Interviewer: How does the starting antibody Fv sit on phosphohistidine phosphatase?

Target sequence: MQVFIMRHGDAALDAASDSVRPLTPCGCDESRLMANWLKGQKVDIERVLVSPFLRAEQTLDVVGDCMNLPAQVDVLPELTPCGDVGLVSAYLQALANEEIGSVLVISHLPLVGYLVSELCPGETPPMFTTSAIANVTLDESGKGTFNWQMSPCNLKMAKAI

Starting Fv: VH: QVQLVQSGAEVKKPGSSVKVSCKASGGTLSSYPVSWVRQAPGQGLEWMGGILPDYGVTNYAQKFQGRVTITADESTSTAYMELSSLRSEDTAVYYCARPDSFDEDNRALGIWGQGTMVTVSS VL: DIQMTQSPSTLSASVGDRVTITCRASQSVGSYLAWYQQKPGKAPKLLIYKASSLQSGVPSRFSGSGSGTEFTLTISSLQPDDFATYYCQQPAGSYWTFGGGTKVEIK

In silico complex, binder last:
């Protein structure tokens, strides 16, 4: 099973509470950049897991404007900033056992980094900038391999060359 | 400006339970994780667990799994910690705490309650 | 769980001394490290967050440094108000942990 782990885009600081901080225009643009790049990799997403926080849901909305996403979206409280990474890992293992081929996960720091480490024995938690995406392959035993990570900065620098 | 006001000291017998309350005044608990931290006499700080009140998401330190229950009531801006099967080793000051602001870079506990002394004696 | 090892456990110092307290994590916590001060009978007070950011209202003689697994709290010139116990804490993993504490005493 292919797992795409994405940190939400840049979000405004001025809001009624943390959970309702919206994406900035930059956050939208960078998430769009990442979604268009992922579409160019011919990725077919079969399931979406998203944090209930507004900035994560808005990131998903931007991605959905750029590429085809499944109608079924699982909103998971475990993907909030205080969530248990072990429960997220168990959820992904269950999807792998249901023969789901690919999953997009949209969440927050530090969880996105610790999720990579949880899935991939021996990996230290990678740093995620906003809108960055990491790819992990889960095998049938539930063991993860960390394949790559891409960020808006990496893509902007590649285009400048 | 947010203050966390905890319930009063308690004396308990071994095998009983205690439930400590933590009320926010001058602000809210919503969207802020609330942690519970204890300190036995002459000992260090020990994180017990926390809750994100909006979503009811809890995390418990492994040492307290199965004995601790953390809940929140958003309508009263109050968090609760219940510790069951009390032993003499559970004699401690119990603190609630939350961040001043919460973002992915600042998760430190800037706001603390006054502490609640729980004494477990036979 | 991420273990936090704090040293020394007790430190004797005089007013005006430079004090250094260290904290080591069993695995990387990035910059997710906080320092707290606690006086007898009082709740802990946040001094440093994000390893090196000074909390509002904390005197500039307090500073934090480090990343990953090794961290330091420094008091550049110890004042009478600084005799207390200091704790490091990681809020990085799913389970948060404190160091064992460092008691700073009058020499």
């Amino acid at each position: 099973m292919q797992v795409f782990i994405m940190r939400h885009g840049d979000a405004a600081l001025d809001a009624a509470s943390d959970s309702v901080r919206p994406l900035t225009p930059c956050g939208c643009d960078e998430s769009r950049l990442m979604a268009n790049w992922l579409k160019g990799q011919k990725v077919d997403i079969e399931r979406v897991l998203v944090s209930p926080f507004l900035r994560a849901e808005q990131t998903l909305d931007v991605v959905g404007d750029c590429m085809n996403l499944p109608a079924q979206v699982d909103v998971l409280p475990e993907l909030t900033p205080c969530g248990d990474v072990g429960l997220v890992s168990a959820y992904l293992q269950a999807l792998a056992n249901e023969e789901i081929g690919s999953v997009l996960v949209i969440s927050h720091l530090p969880l996105v980094g610790y999720l990579v480490s949880e899935l991939c024995p021996g990996e230290t938690p990678p740093m995620f900038t906003t809108s960055a995406i990491a790819n992990v392959t889960l095998d049938e035993s539930g063991k993860g391999t960390f394949n790559w990570q891409m960020s808006p900065c990496n893509l902007k620098m590649a285009k400048a060359i | 400006q947010v203050q966390l006001v905890q319930s009063g000291a308690e004396v308990k017998k071994p095998g009983s339970s205690v439930k400590v309350s933590c009320k926010a005044s001058g602000g809210t608990l919503s969207s802020y994780p609330v942690s519970w931290v204890r300190q036995a006499p002459g000992q260090g700080l020990e994180w017990m667990g926390g809750i994100l009140p909006d979503y009811g998401v809890t995390n418990y330190a492994q040492k307290f799994q199965g004995r601790v229950t953390i809940t929140a009531d958003e309508s009263t801006s109050t968090a609760y910690m219940e510790l069951s099967s009390l032993r003499s080793e559970d004699t401690a000051v119990y603190y609630c705490a939350r961040p001043d602001s919460f973002d992915e870079d600042n998760r430190a506990l800037g706001i603390w309650g006054q502490g609640t002394m729980v004494t477990v004696s036979s | 769980d991420i273990q936090m090892t704090q040293s020394p456990s007790t430190l004797s110092a005089s007013v005006g001394d430079r004090v250094t307290i260290t904290c080591r994590a069993s695995q990387s916590v990035g910059s997710y490290l906080a320092w707290y001060q606690q006086k007898p009978g009082k709740a802990p007070k946040l001094l440093i967050y994000k390893a090196s950011s000074l909390q509002s209202g904390v005197p500039s003689r307090f500073s934090g440094s480090g990343s990953g697994t090794e961290f330091t709290l420094t008091i550049s010139s110890l004042q009478p108000d600084d005799f207390a116990t200091y704790y490091c804490q990681q809020p990085a993993g799913s389970y948060w942990t404190f160091g064992g504490g460092t008691k700073v005493e009058i020499k």

Designer: Every structure and outcome here is a computed prediction, with nothing measured. Numbering is sequential along each chain; binder residues carry VH or VL, and unprefixed residues are the target's.

VH E104 forms a salt bridge with R7 and hydrogen-bonds to H8, while VH R107 bonds to the P81 backbone and lies against P110. VH L52 and VH Y55 cover F53. VL Y32 meets P110, VL A92 meets Y114, and VL S94 and VL Y95 make hydrogen bonds around D84 and V85.

Interviewer: What does VH D54E do?

Designer: It is predicted to bind more tightly and becomes the reference, the design to beat. Aspartate only grazes S19, whereas glutamate hydrogen-bonds to it, probably because the extra methylene supplies the reach.

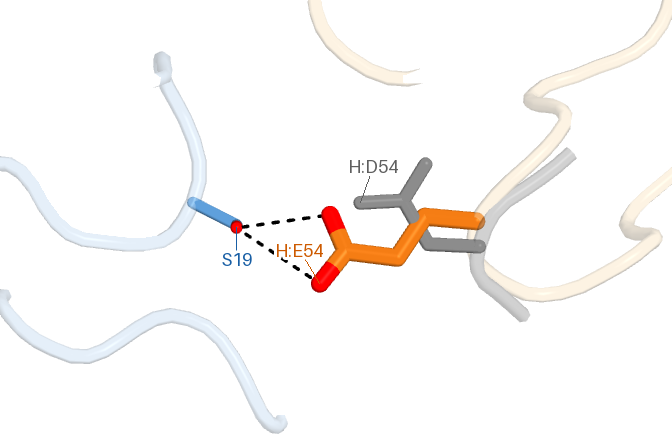
VH D54E beside S19, with the old side chain gray, the new one orange and target residues blue. Here and below, any dashes link polar atoms that lie close in one sampled model; some don't hold up in repeat predictions, and the text doesn't count them.

Interviewer: And VH E104W, VH R107I and VL A92I together?

Designer: Predicted binding is far weaker. The original residues provide salt bridges to R7 and R55, a bond to the P81 backbone and packing against Y114. Hydrophobic replacements presumably cannot supply those polar interactions, but the variant has no reliable placement to inspect.

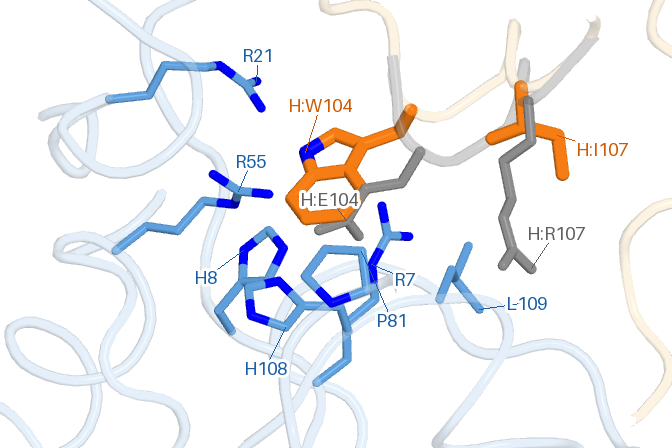
VH E104W and VH R107I laid onto the earlier pose, near R7, R55 and P81.

Interviewer: What about VH F102P?

Designer: That variant is predicted to bind far more weakly. Phenylalanine rests against S17, D18 and R21. Proline keeps the D18 contact and a backbone hydrogen bond to R21, but covers less of this loop and may also constrain the binder's backbone.

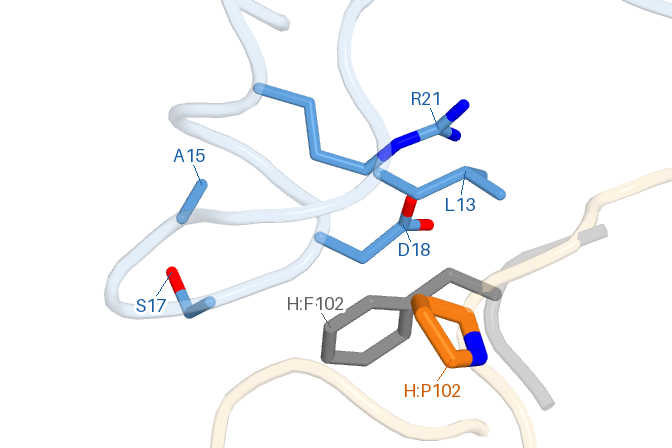
VH F102P beside S17, D18 and R21.

Interviewer: How does VL Y32V fare?

Designer: It binds more weakly in the prediction. Tyrosine lies against P110, while valine makes no lasting contact. Other contacts with P81 and Y114 also disappear, suggesting that the ring supports its neighbors.

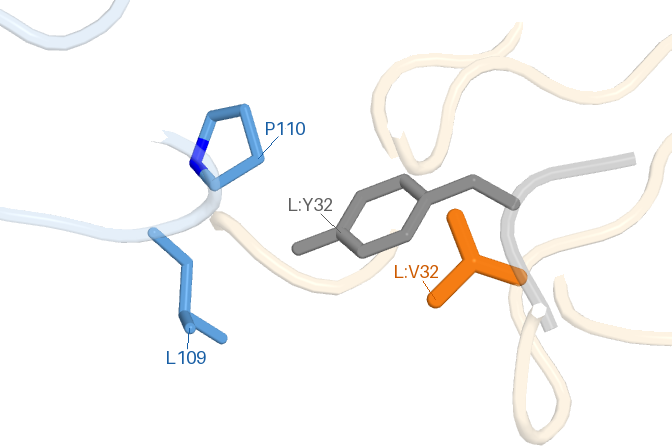
VL Y32V near L109 and P110.

Interviewer: What comes of VH S31W, VH L52M and VL V29Y?

Designer: Much weaker predicted binding, with no dependable pose. In the reference, VH L52 nestles against F53, T80 and C82, while the other two positions only brush the target. Large rings may crowd those margins, though no substitution can be singled out.

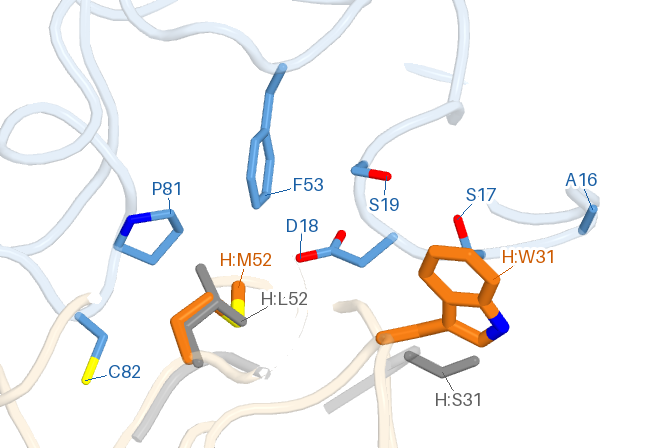
VH L52M and VH S31W near S17, F53 and C82.

Interviewer: And VH S31N, VH Y55S and VH N59M?

Designer: This set is also predicted to bind far more weakly, and its placement is uncertain. It removes the ring covering P52, F53 and T80, along with the amide bonded to the C82 backbone. Either loss could matter.

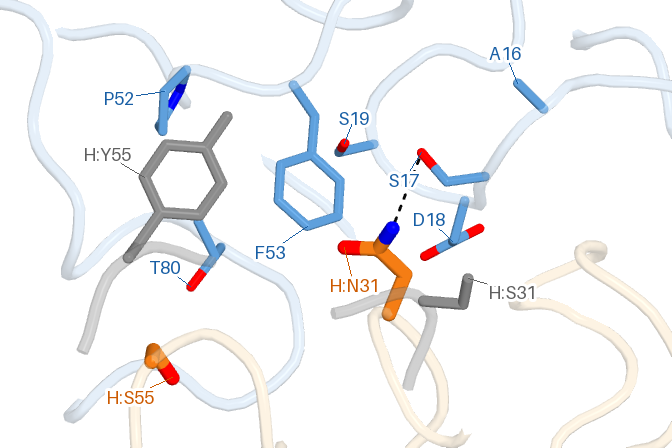
VH Y55S and VH S31N near S17, P52, F53 and T80.

Interviewer: What happens with VH Y55F, VH G56D and VL G30L?

Designer: The design is predicted to bind more tightly, and all three join the reference. Phenylalanine keeps tyrosine's packing and adds S19, so the hydroxyl seems dispensable. VL L30 grazes P125, VH D56 has no stable contact, and VL S94 gains a bond to the G83 backbone. The credit cannot be divided.

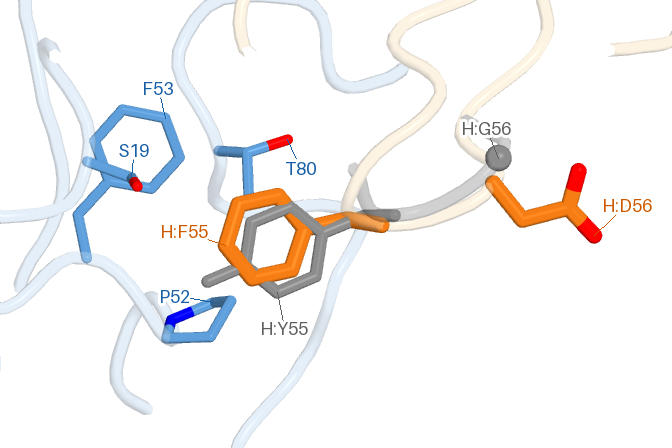
VH Y55F and VH G56D with S19, P52, F53 and T80.

Interviewer: What does VH P33Y change?

Designer: Predicted binding stays about the same, so the reference keeps proline. Both residues rest on C82, and the larger ring finds no additional partner.

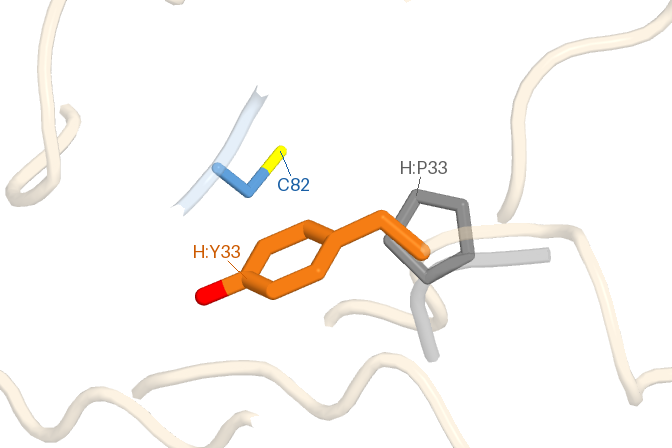
VH P33Y beside C82.

Interviewer: How about the round with VH F55Y, VH T58I and VH R107Q?

Designer: The prediction is for far weaker binding. Glutamine loses arginine's bond to the P81 backbone and only skims P110, a plausible cause. However, tyrosine also gives up packing against S19 and T80. VH position 58 has no lasting contact either way.

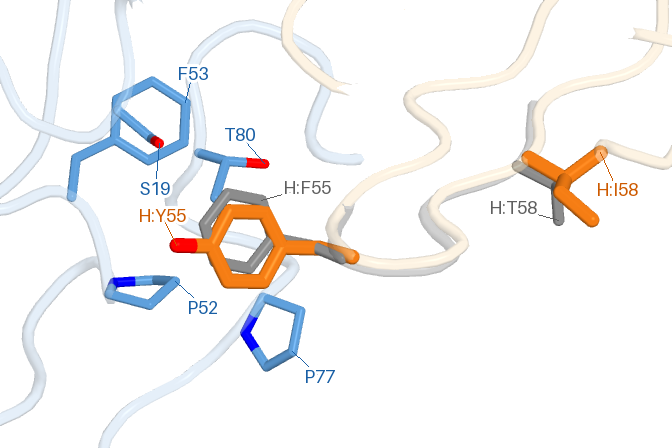
VH F55Y and VH T58I with S19, P52, F53 and T80.

Interviewer: And VH F55V, VH D103N and VL G93W?

Designer: Together they are predicted to bind more weakly. Valine retains only T80 from the ring's contacts, and VH L52 loses F53, while VH position 103 remains peripheral. Tryptophan adds packing against V85 and Y114, apparently too little to compensate.

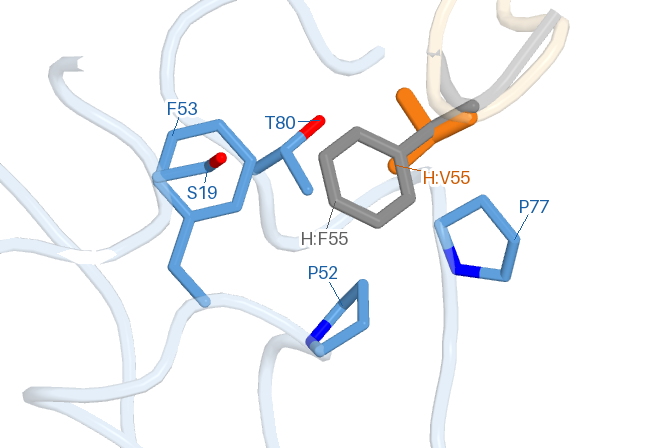
VH F55V near S19, P52, F53 and T80.

Interviewer: What about VL S94V alone?

Designer: Weaker binding is predicted. Serine hydrogen-bonds to the backbone of G83 and V85; valine instead leans on D84 and V85, and VL Y95 loses its bond to D84. This stretch seems to prefer a polar partner.

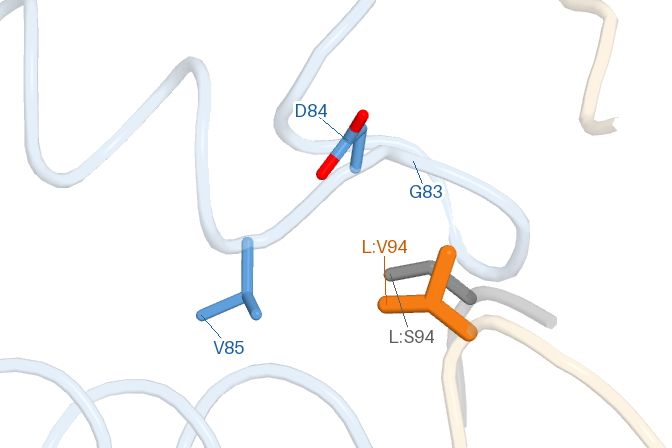
VL S94V beside G83, D84 and V85.

Interviewer: Where do VH L29I, VH P33Y and VH P99K lead?

Designer: To a design predicted to bind more tightly, which becomes the reference. Tyrosine again rests on C82, isoleucine makes no steady contact, and lysine just reaches D18. Since tyrosine alone makes little difference, the other substitutions or the combination probably matter. Charge attraction to D18 is possible, but the contacts do not clearly explain the gain.

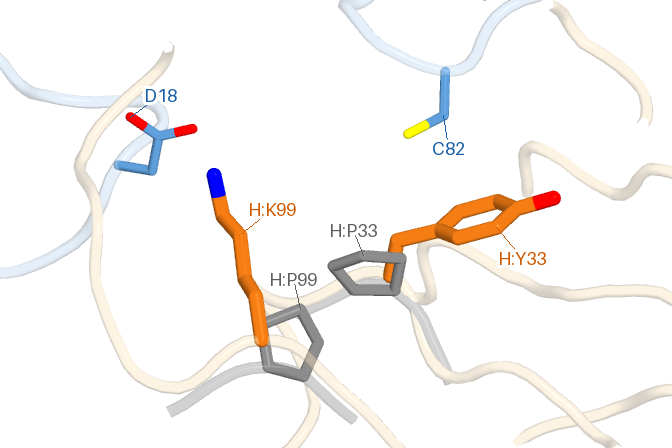
VH P33Y and VH P99K near D18 and C82.

Interviewer: What follows from VH V57L, VH E104W and VL A92W?

Designer: The variant is predicted to bind much more weakly and cannot be placed reliably. Losing glutamate's interactions with R7 and H8 is a likely cause, although the larger residues might also fit poorly against P77 and Y114.

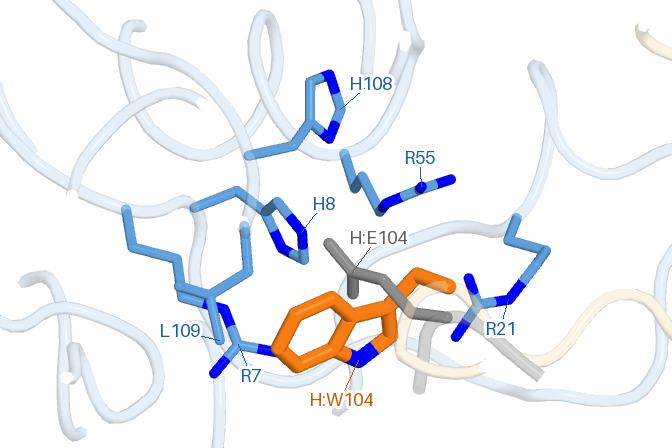
VH E104W laid onto the earlier pose, near R7, H8 and R55.

Interviewer: And VH Y33I, VH R107F and VL Y32F?

Designer: Modelled binding weakens sharply. Isoleucine still touches C82 and both phenylalanines meet P110, but hydrogen bonds to the backbone of P81, C82 and G83 vanish. Added packing apparently cannot replace them, though the substitutions are not separated.

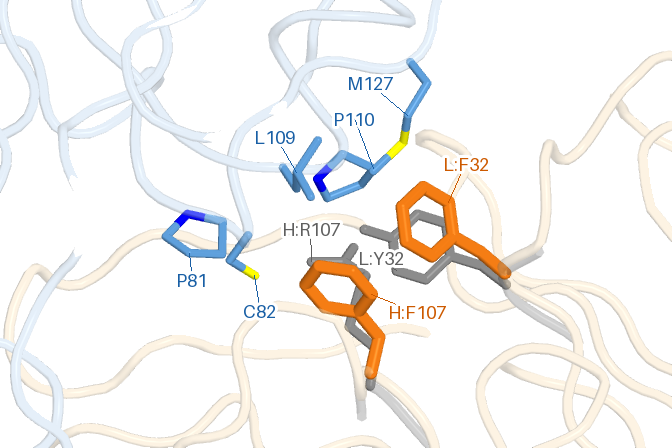
VH R107F and VL Y32F near P81, L109 and P110.

Interviewer: What do VH N59Y, VH E104F and VL S94I give?

Designer: Far weaker predicted binding, in a different pose. Phenylalanine lies against W37, L155, A158 and K159, isoleucine grazes I161, and tyrosine has no stable partner. All three original residues make polar contacts, which may be what specifies the site.

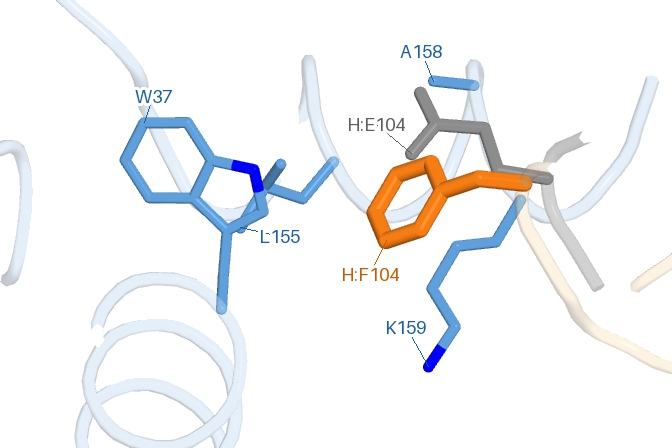
VH E104F near W37, L155, A158 and K159, with the old binder laid onto the new pose.

Interviewer: Which design comes out best?

Designer: The reference carrying L29I, P33Y, D54E, Y55F, G56D and P99K in VH, plus G30L in VL. It is predicted to bind far more tightly than the start, with a confidently modelled interface.

Its sequence: VH: QVQLVQSGAEVKKPGSSVKVSCKASGGTISSYYVSWVRQAPGQGLEWMGGILPEFDVTNYAQKFQGRVTITADESTSTAYMELSSLRSEDTAVYYCARKDSFDEDNRALGIWGQGTMVTVSS VL: DIQMTQSPSTLSASVGDRVTITCRASQSVLSYLAWYQQKPGKAPKLLIYKASSLQSGVPSRFSGSGSGTEFTLTISSLQPDDFATYYCQQPAGSYWTFGGGTKVEIK

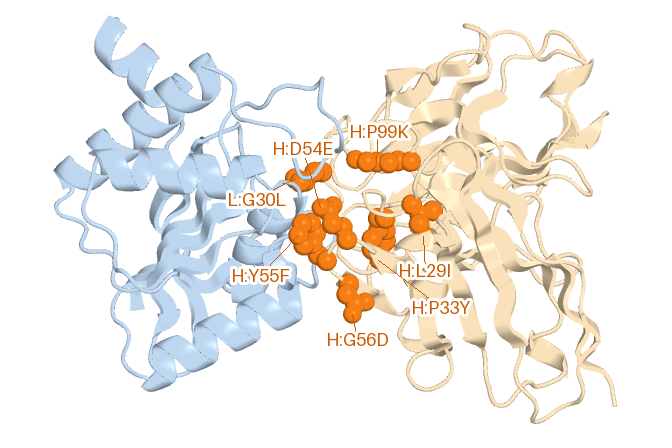
The final complex, with the target pale blue, the binder pale orange and side chains that differ from the start as orange spheres.

Interviewer: So what does this target want from a binder?

Designer: The predictions favor polar anchors: VH E104 facing R7 and H8, VH E54 reaching S19, and VH R107, VH N59 and VL S94 bonding to the backbone between P81 and V85. Around them they favor rings: VH F55 over P52 and F53, VH F102 along A16 to D18, and VL Y32 against P110. Single substitutions support VH E54, VH F102, VL Y32 and VL S94; the rest is inferred from combinations. Avoid replacing those rings with small side chains or trading the anchors for hydrophobic bulk.